User: The target is bacterial citrate lyase subunit beta: MVKAGIDVIRLPKVETAEMMTELVNLVEEAEKEFGREVGSTRVMAAIESALGVVNAYGIASSTDRMMGIALSAEDYTTDMKTHRYPDGAELQYARNAILHAARAAGVSAFDTVFTNMDDPDGFYRETEYIHQLGFDGKSLVNPRQIEMVNSVFEPTEKEIVNAQT

The starting nanobody, numbered sequentially, is: QVQLVESGGRLVQTGGSLRLSCAASGDTFLIFEMGWFRQAPGKEREFVAAIRTILGRKYYADSVAGRFTISRDNAKNTVALQMNSLKPEDTAIYYCAAELMNSDDDEIKYWGQGTQVTVSS

How does it sit?

Advisor: None of these binders has been made or assayed, so all structures and outcomes are predictions. Binder Ile54 in CDR2 and Met101 in CDR3 cover a hydrophobic patch between the target's Ile9–Leu11 strand and the helix bearing Met19 and Leu23. CDR1 reaches target Ile6, Pro12 and Ala30, while binder Asn102 pairs backbones with target Arg10. Salt bridges join binder Arg57, Glu99 and Asp105 to target Glu15, Lys13 and Arg10, respectively.

User: What do E99D and M101K do in CDR3?

Advisor: Predicted affinity is far lower, with no reliable placement. Lysine brings charge where Met101 met target Ile9, Leu11 and Leu23, and the shorter aspartate may miss target Lys13.

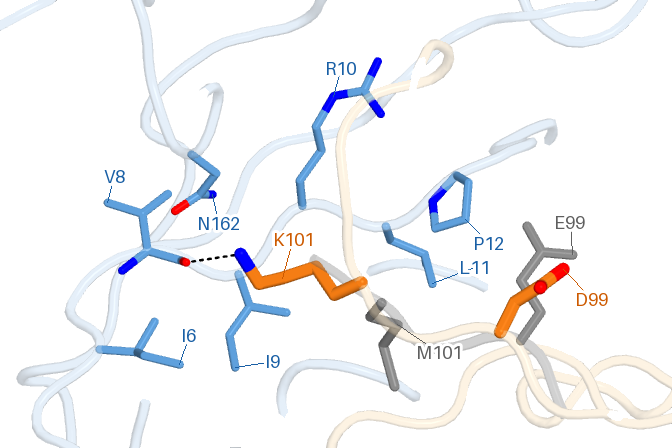
M101K and E99D near target Ile9 and Leu11, with old side chains gray, new ones orange and target residues blue. Dashes in these pictures mark polar contacts in a single prediction; a bond that most other predictions lack is treated as absent in the text.

User: And I54R with S103Q?

Advisor: Predicted affinity falls sharply, and the pose is uncertain. Ser103 only grazed target Arg10, so the likelier cause is arginine's charge among target Leu11, Met19 and Leu23.

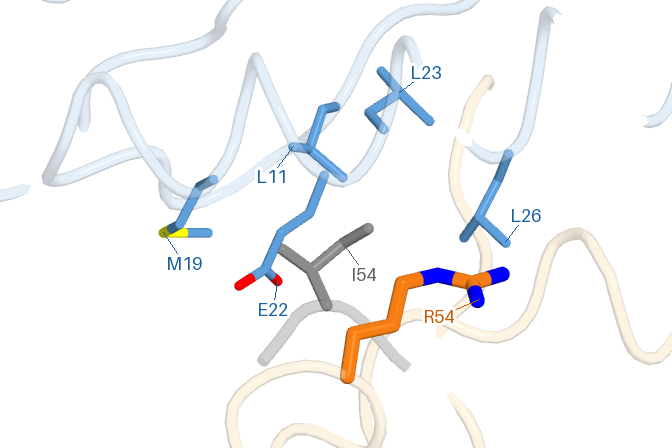
I54R amid target Leu11, Met19 and Leu23.

User: R52E and S103R?

Advisor: Predicted affinity is about unchanged. Glu52 gives up arginine's contact with target Lys13, while Arg103 adds a backbone hydrogen bond to target Arg10. The effects may cancel, and the start remains the running best.

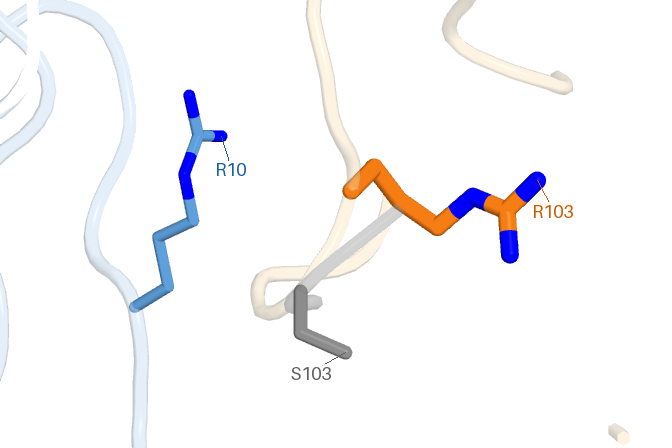
S103R beside target Arg10, with the old binder laid onto the new pose.

User: What about R52Y and L55M in CDR2?

Advisor: This candidate has lower predicted affinity. Tyr52 hydrogen-bonds to the target's Pro12 backbone, Met55 keeps leucine's neighbours, and binder Glu33 gains a salt bridge to target Lys13. Binder Phe32 leaves target Leu11, however, which may outweigh those gains.

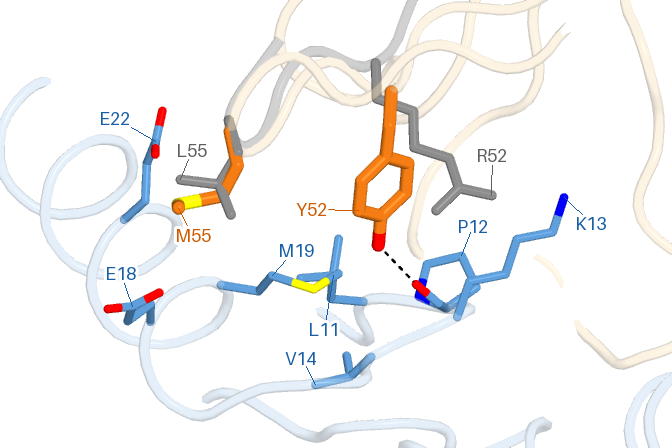
L55M and R52Y near target Pro12, Lys13 and Met19.

User: I54W with M101Y?

Advisor: Predicted affinity is much lower, and no dependable pose emerges. Both original residues touched target Leu11 and Leu23, where two rigid rings probably cannot fit.

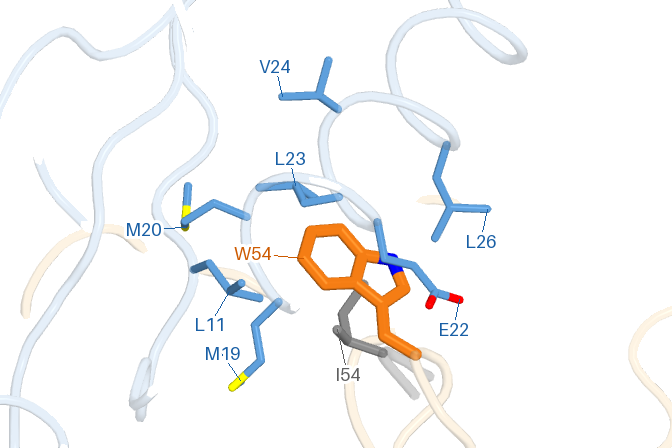
I54W near target Leu11 and Leu23, with the variant laid onto the earlier pose.

User: S103N and D104Y in CDR3?

Advisor: Predicted affinity is higher, making this the running best. Asn103 forms a backbone hydrogen bond to target Arg10, and Tyr104 lies against that arginine, where aspartate had no lasting contact. Binder Asn102 also gains target Val8 and Ile9. A firmer hold on the strand plausibly offsets losing the bridge from binder Arg57 to target Glu15.

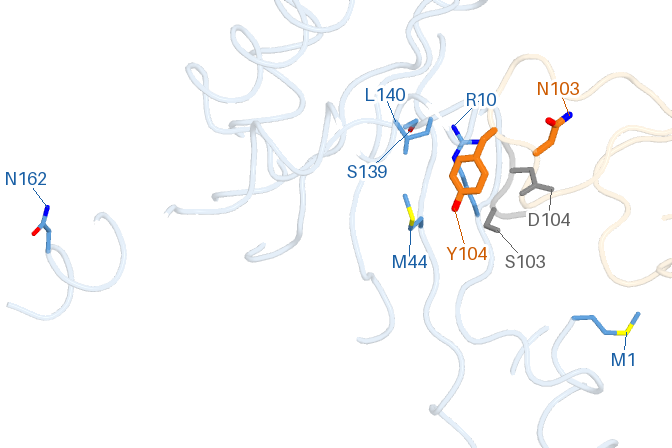
D104Y and S103N near target Arg10 and Ser139.

User: T28I and R52K?

Advisor: They lower predicted affinity. Lys52 only brushes target Lys13, Ile28 drops threonine's faint contact with target Met1, and binder Phe29 leaves target Val2. These small losses do not clearly explain the result.

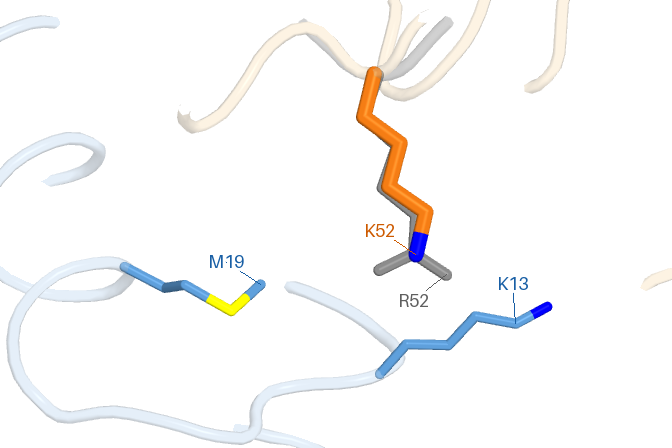
R52K near target Lys13 and Met19.

User: D27M and F29Y in CDR1?

Advisor: Predicted affinity is higher, and both mutations join the running best. Tyr29 keeps target Ile9 and Ala30 but trades Met1, Val2 and Val27 for Leu26 and Phe34, plausibly seating its ring better against the helix. Met27 grazes target Ile6, and binder Leu30 replaces Asn102 against target Ile9. The gain comes despite binder Glu99 losing its salt bridge.

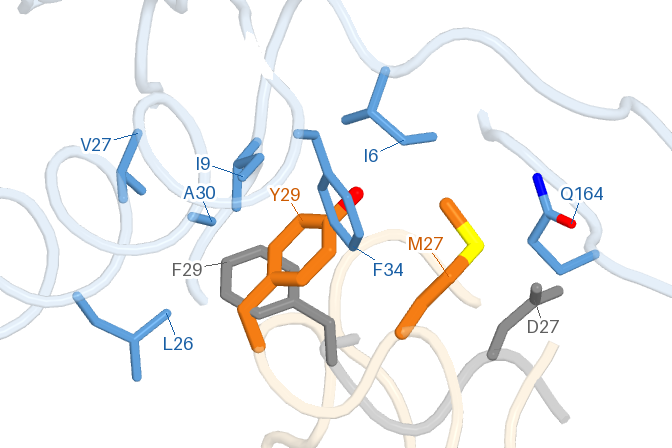
F29Y and D27M near target Ile6, Leu26 and Phe34.

User: Y29K with L55P?

Advisor: Here predicted affinity is lower. Lys29 bridges to target Glu33 but keeps only Phe34 of tyrosine's partners. Pro55 retains target Met19 while losing Glu18 and Glu22. The new charge pair seems a poor exchange for hydrophobic coverage.

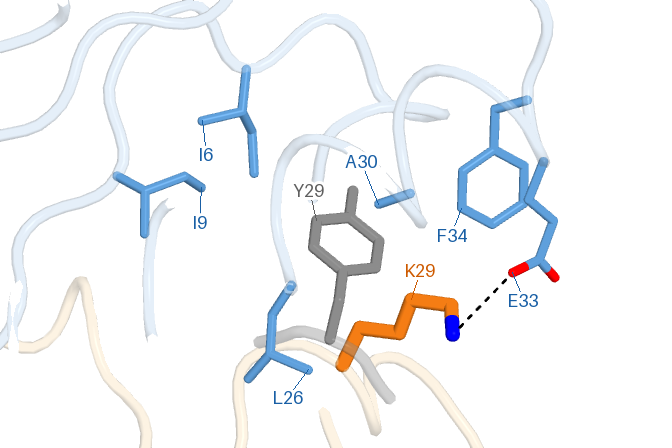
Y29K near target Glu33 and Phe34.

User: Y29W and Y110F?

Advisor: Predicted affinity is lower for this pair. Trp29 touches target Ile6 and Phe34 but abandons Ile9, Leu26 and Ala30, and binder Leu30 also leaves Ile9. Position 110 stays off the target, so the oversized ring is the likelier cause.

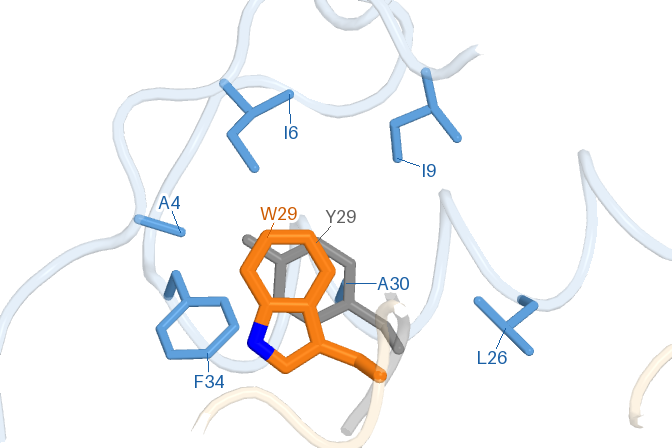
Y29W near target Ile6 and Phe34.

User: Y29F with L30G?

Advisor: Predicted affinity drops steeply, leaving no trustworthy pose. Earlier designs accommodated Phe29, which casts suspicion on Gly30: it removes the side chain touching target Ile9 and may loosen CDR1.

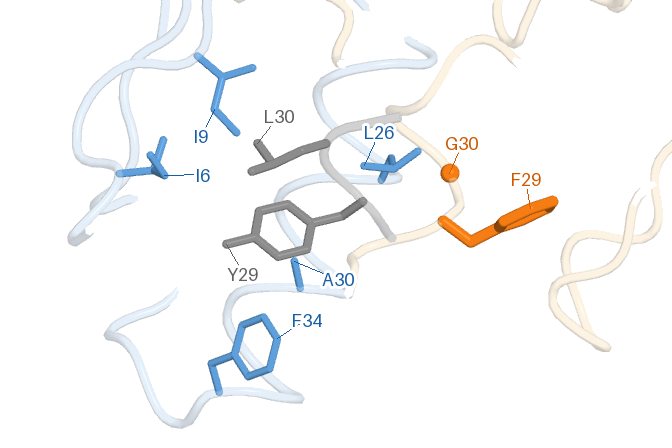
Y29F and L30G near target Ile6 and Ile9, with the variant laid onto the earlier pose.

User: M27V, T53W and Y104H?

Advisor: This candidate's predicted affinity is far lower, and the binder shifts. Tyr104 had reached target Arg10, Val113 and Val161 and hydrogen-bonded to Glu159, whereas histidine keeps only Arg10. Val27 and Trp53 contribute little contact, and binder Tyr29 loses target Ile9, Ala30 and Phe34. No single mutation can be blamed.

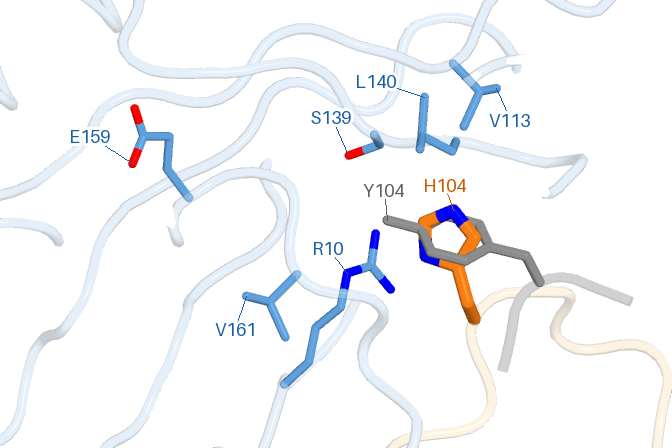
Y104H near target Arg10, Glu159 and Val161.

User: I54E, Y104H and Y110V?

Advisor: Predicted affinity is much lower, and the placement is unresolved. Glutamate would put charge in the hydrophobic patch beside target Glu22, itself negative. Histidine's shorter reach may add to the cost, while Tyr110 had no stable contact to lose.

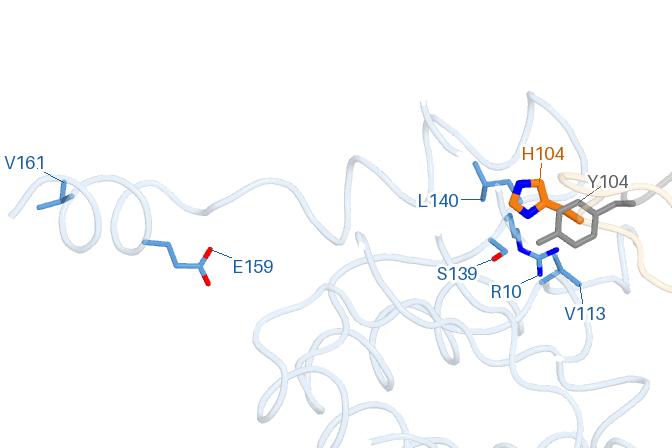
Y104H near target Arg10 and Val113.

User: L55G, D106G and I108Y?

Advisor: Predicted affinity is higher, so the running best takes all three. Gly55 exchanges leucine's contacts with target Glu18, Met19 and Glu22 for a backbone hydrogen bond to Glu22, perhaps because glycine lets CDR2 turn more freely. Positions 106 and 108 stay off the target, though they could shape CDR3.

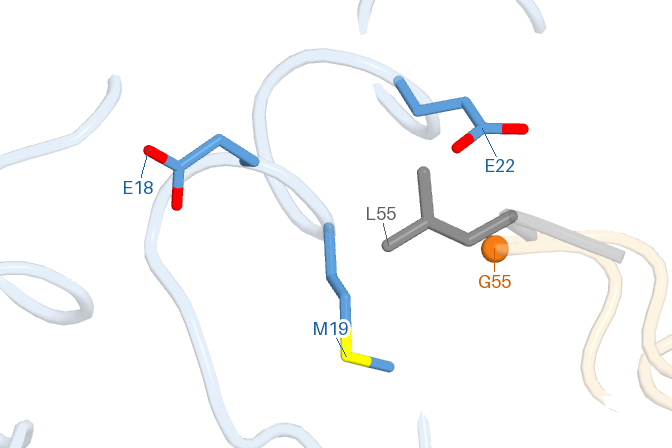
L55G beside target Glu18, Met19 and Glu22.

User: Y29F, R52D and G55H?

Advisor: Predicted affinity is far lower, with a displaced pose. Phe29 loses target Ile9 and Leu26, Asp52 loses target Lys13, and His55 rests on target Met19 without the bond to Glu22. CDR1 and CDR2 both appear to loosen.

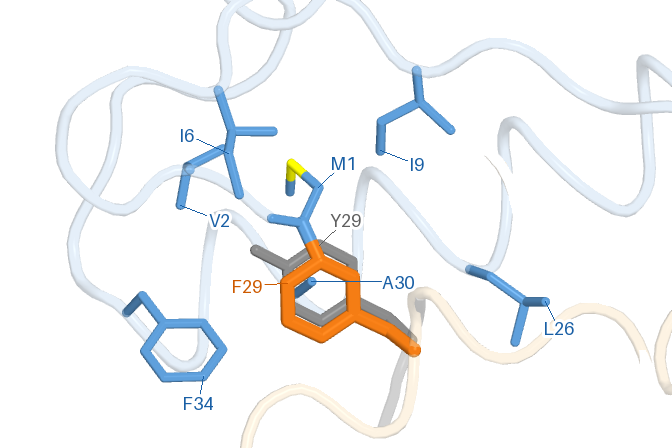
Y29F near target Ala30 and Phe34.

User: I54V with N103L?

Advisor: The fall in predicted affinity is large. Val54 keeps isoleucine's neighbours but may fill the space less well. Leu103 skims target Arg10, where Asn103 no longer had a lasting contact. Binder Asn102 loses its backbone pairing with that arginine, and binder Tyr29 leaves target Leu26.

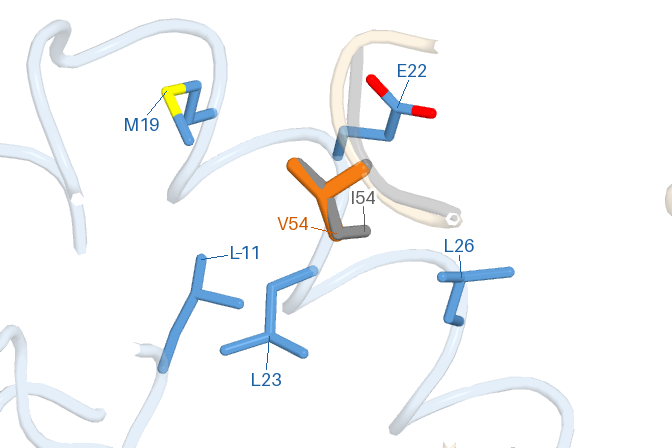
I54V amid target Leu11, Met19 and Leu23.

User: F32Q, I54V and D105N?

Advisor: Predicted affinity is much lower. Polar Gln32 keeps target Pro12 but loses Leu11 and Lys13, while Asp105 had already drifted off the target. Binder Arg52 gains a hydrogen bond to the Pro12 backbone. With Val54, binder Tyr29 again leaves target Leu26, hinting that isoleucine's extra carbon matters.

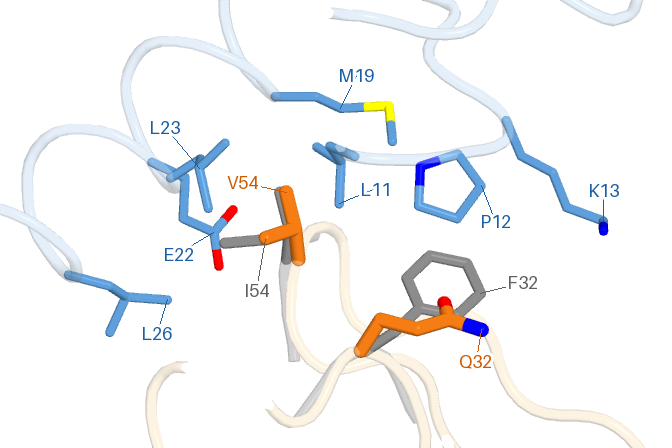
I54V and F32Q near target Leu11, Pro12 and Leu23.

User: Which design is best overall, and what does this target want?

Advisor: The best carries D27M, F29Y, L55G, S103N, D104Y, D106G and I108Y, with a confidently modelled interface and far higher predicted affinity than the start: QVQLVESGGRLVQTGGSLRLSCAASGMTYLIFEMGWFRQAPGKEREFVAAIRTIGGRKYYADSVAGRFTISRDNAKNTVALQMNSLKPEDTAIYYCAAELMNNYDGEYKYWGQGTQVTVSS

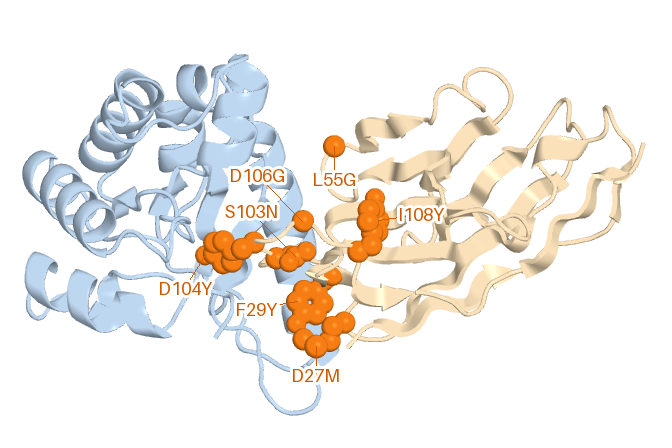
The whole final complex, with the target pale blue, the binder pale orange and changed side chains as orange spheres.

The predictions favor hydrophobic coverage between the target's strand and helix. Binder Ile54 and Met101 supply medium-sized nonpolar side chains around target Leu11 and Leu23, with Phe32 over Leu11 and Pro12. Binder Tyr29 spans target Ile9, Leu26, Ala30 and Phe34, supported by Leu30 against Ile6 and Ile9.

At the edges, they favor glycine at binder 55 bonding to target Glu22, binder Asn102 pairing with the strand, and tyrosine at binder 104 against target Arg10. Binder Arg52 touches target Lys13, and no candidate replacing it improves. The starting salt bridges appear dispensable.

They disfavor charges or large rings at binder 54 and 101, lysine or tryptophan at 29, and trimming the hydrophobic side chains at 30, 32 or 54. Because mutations come in groups, each of these preferences remains an inference.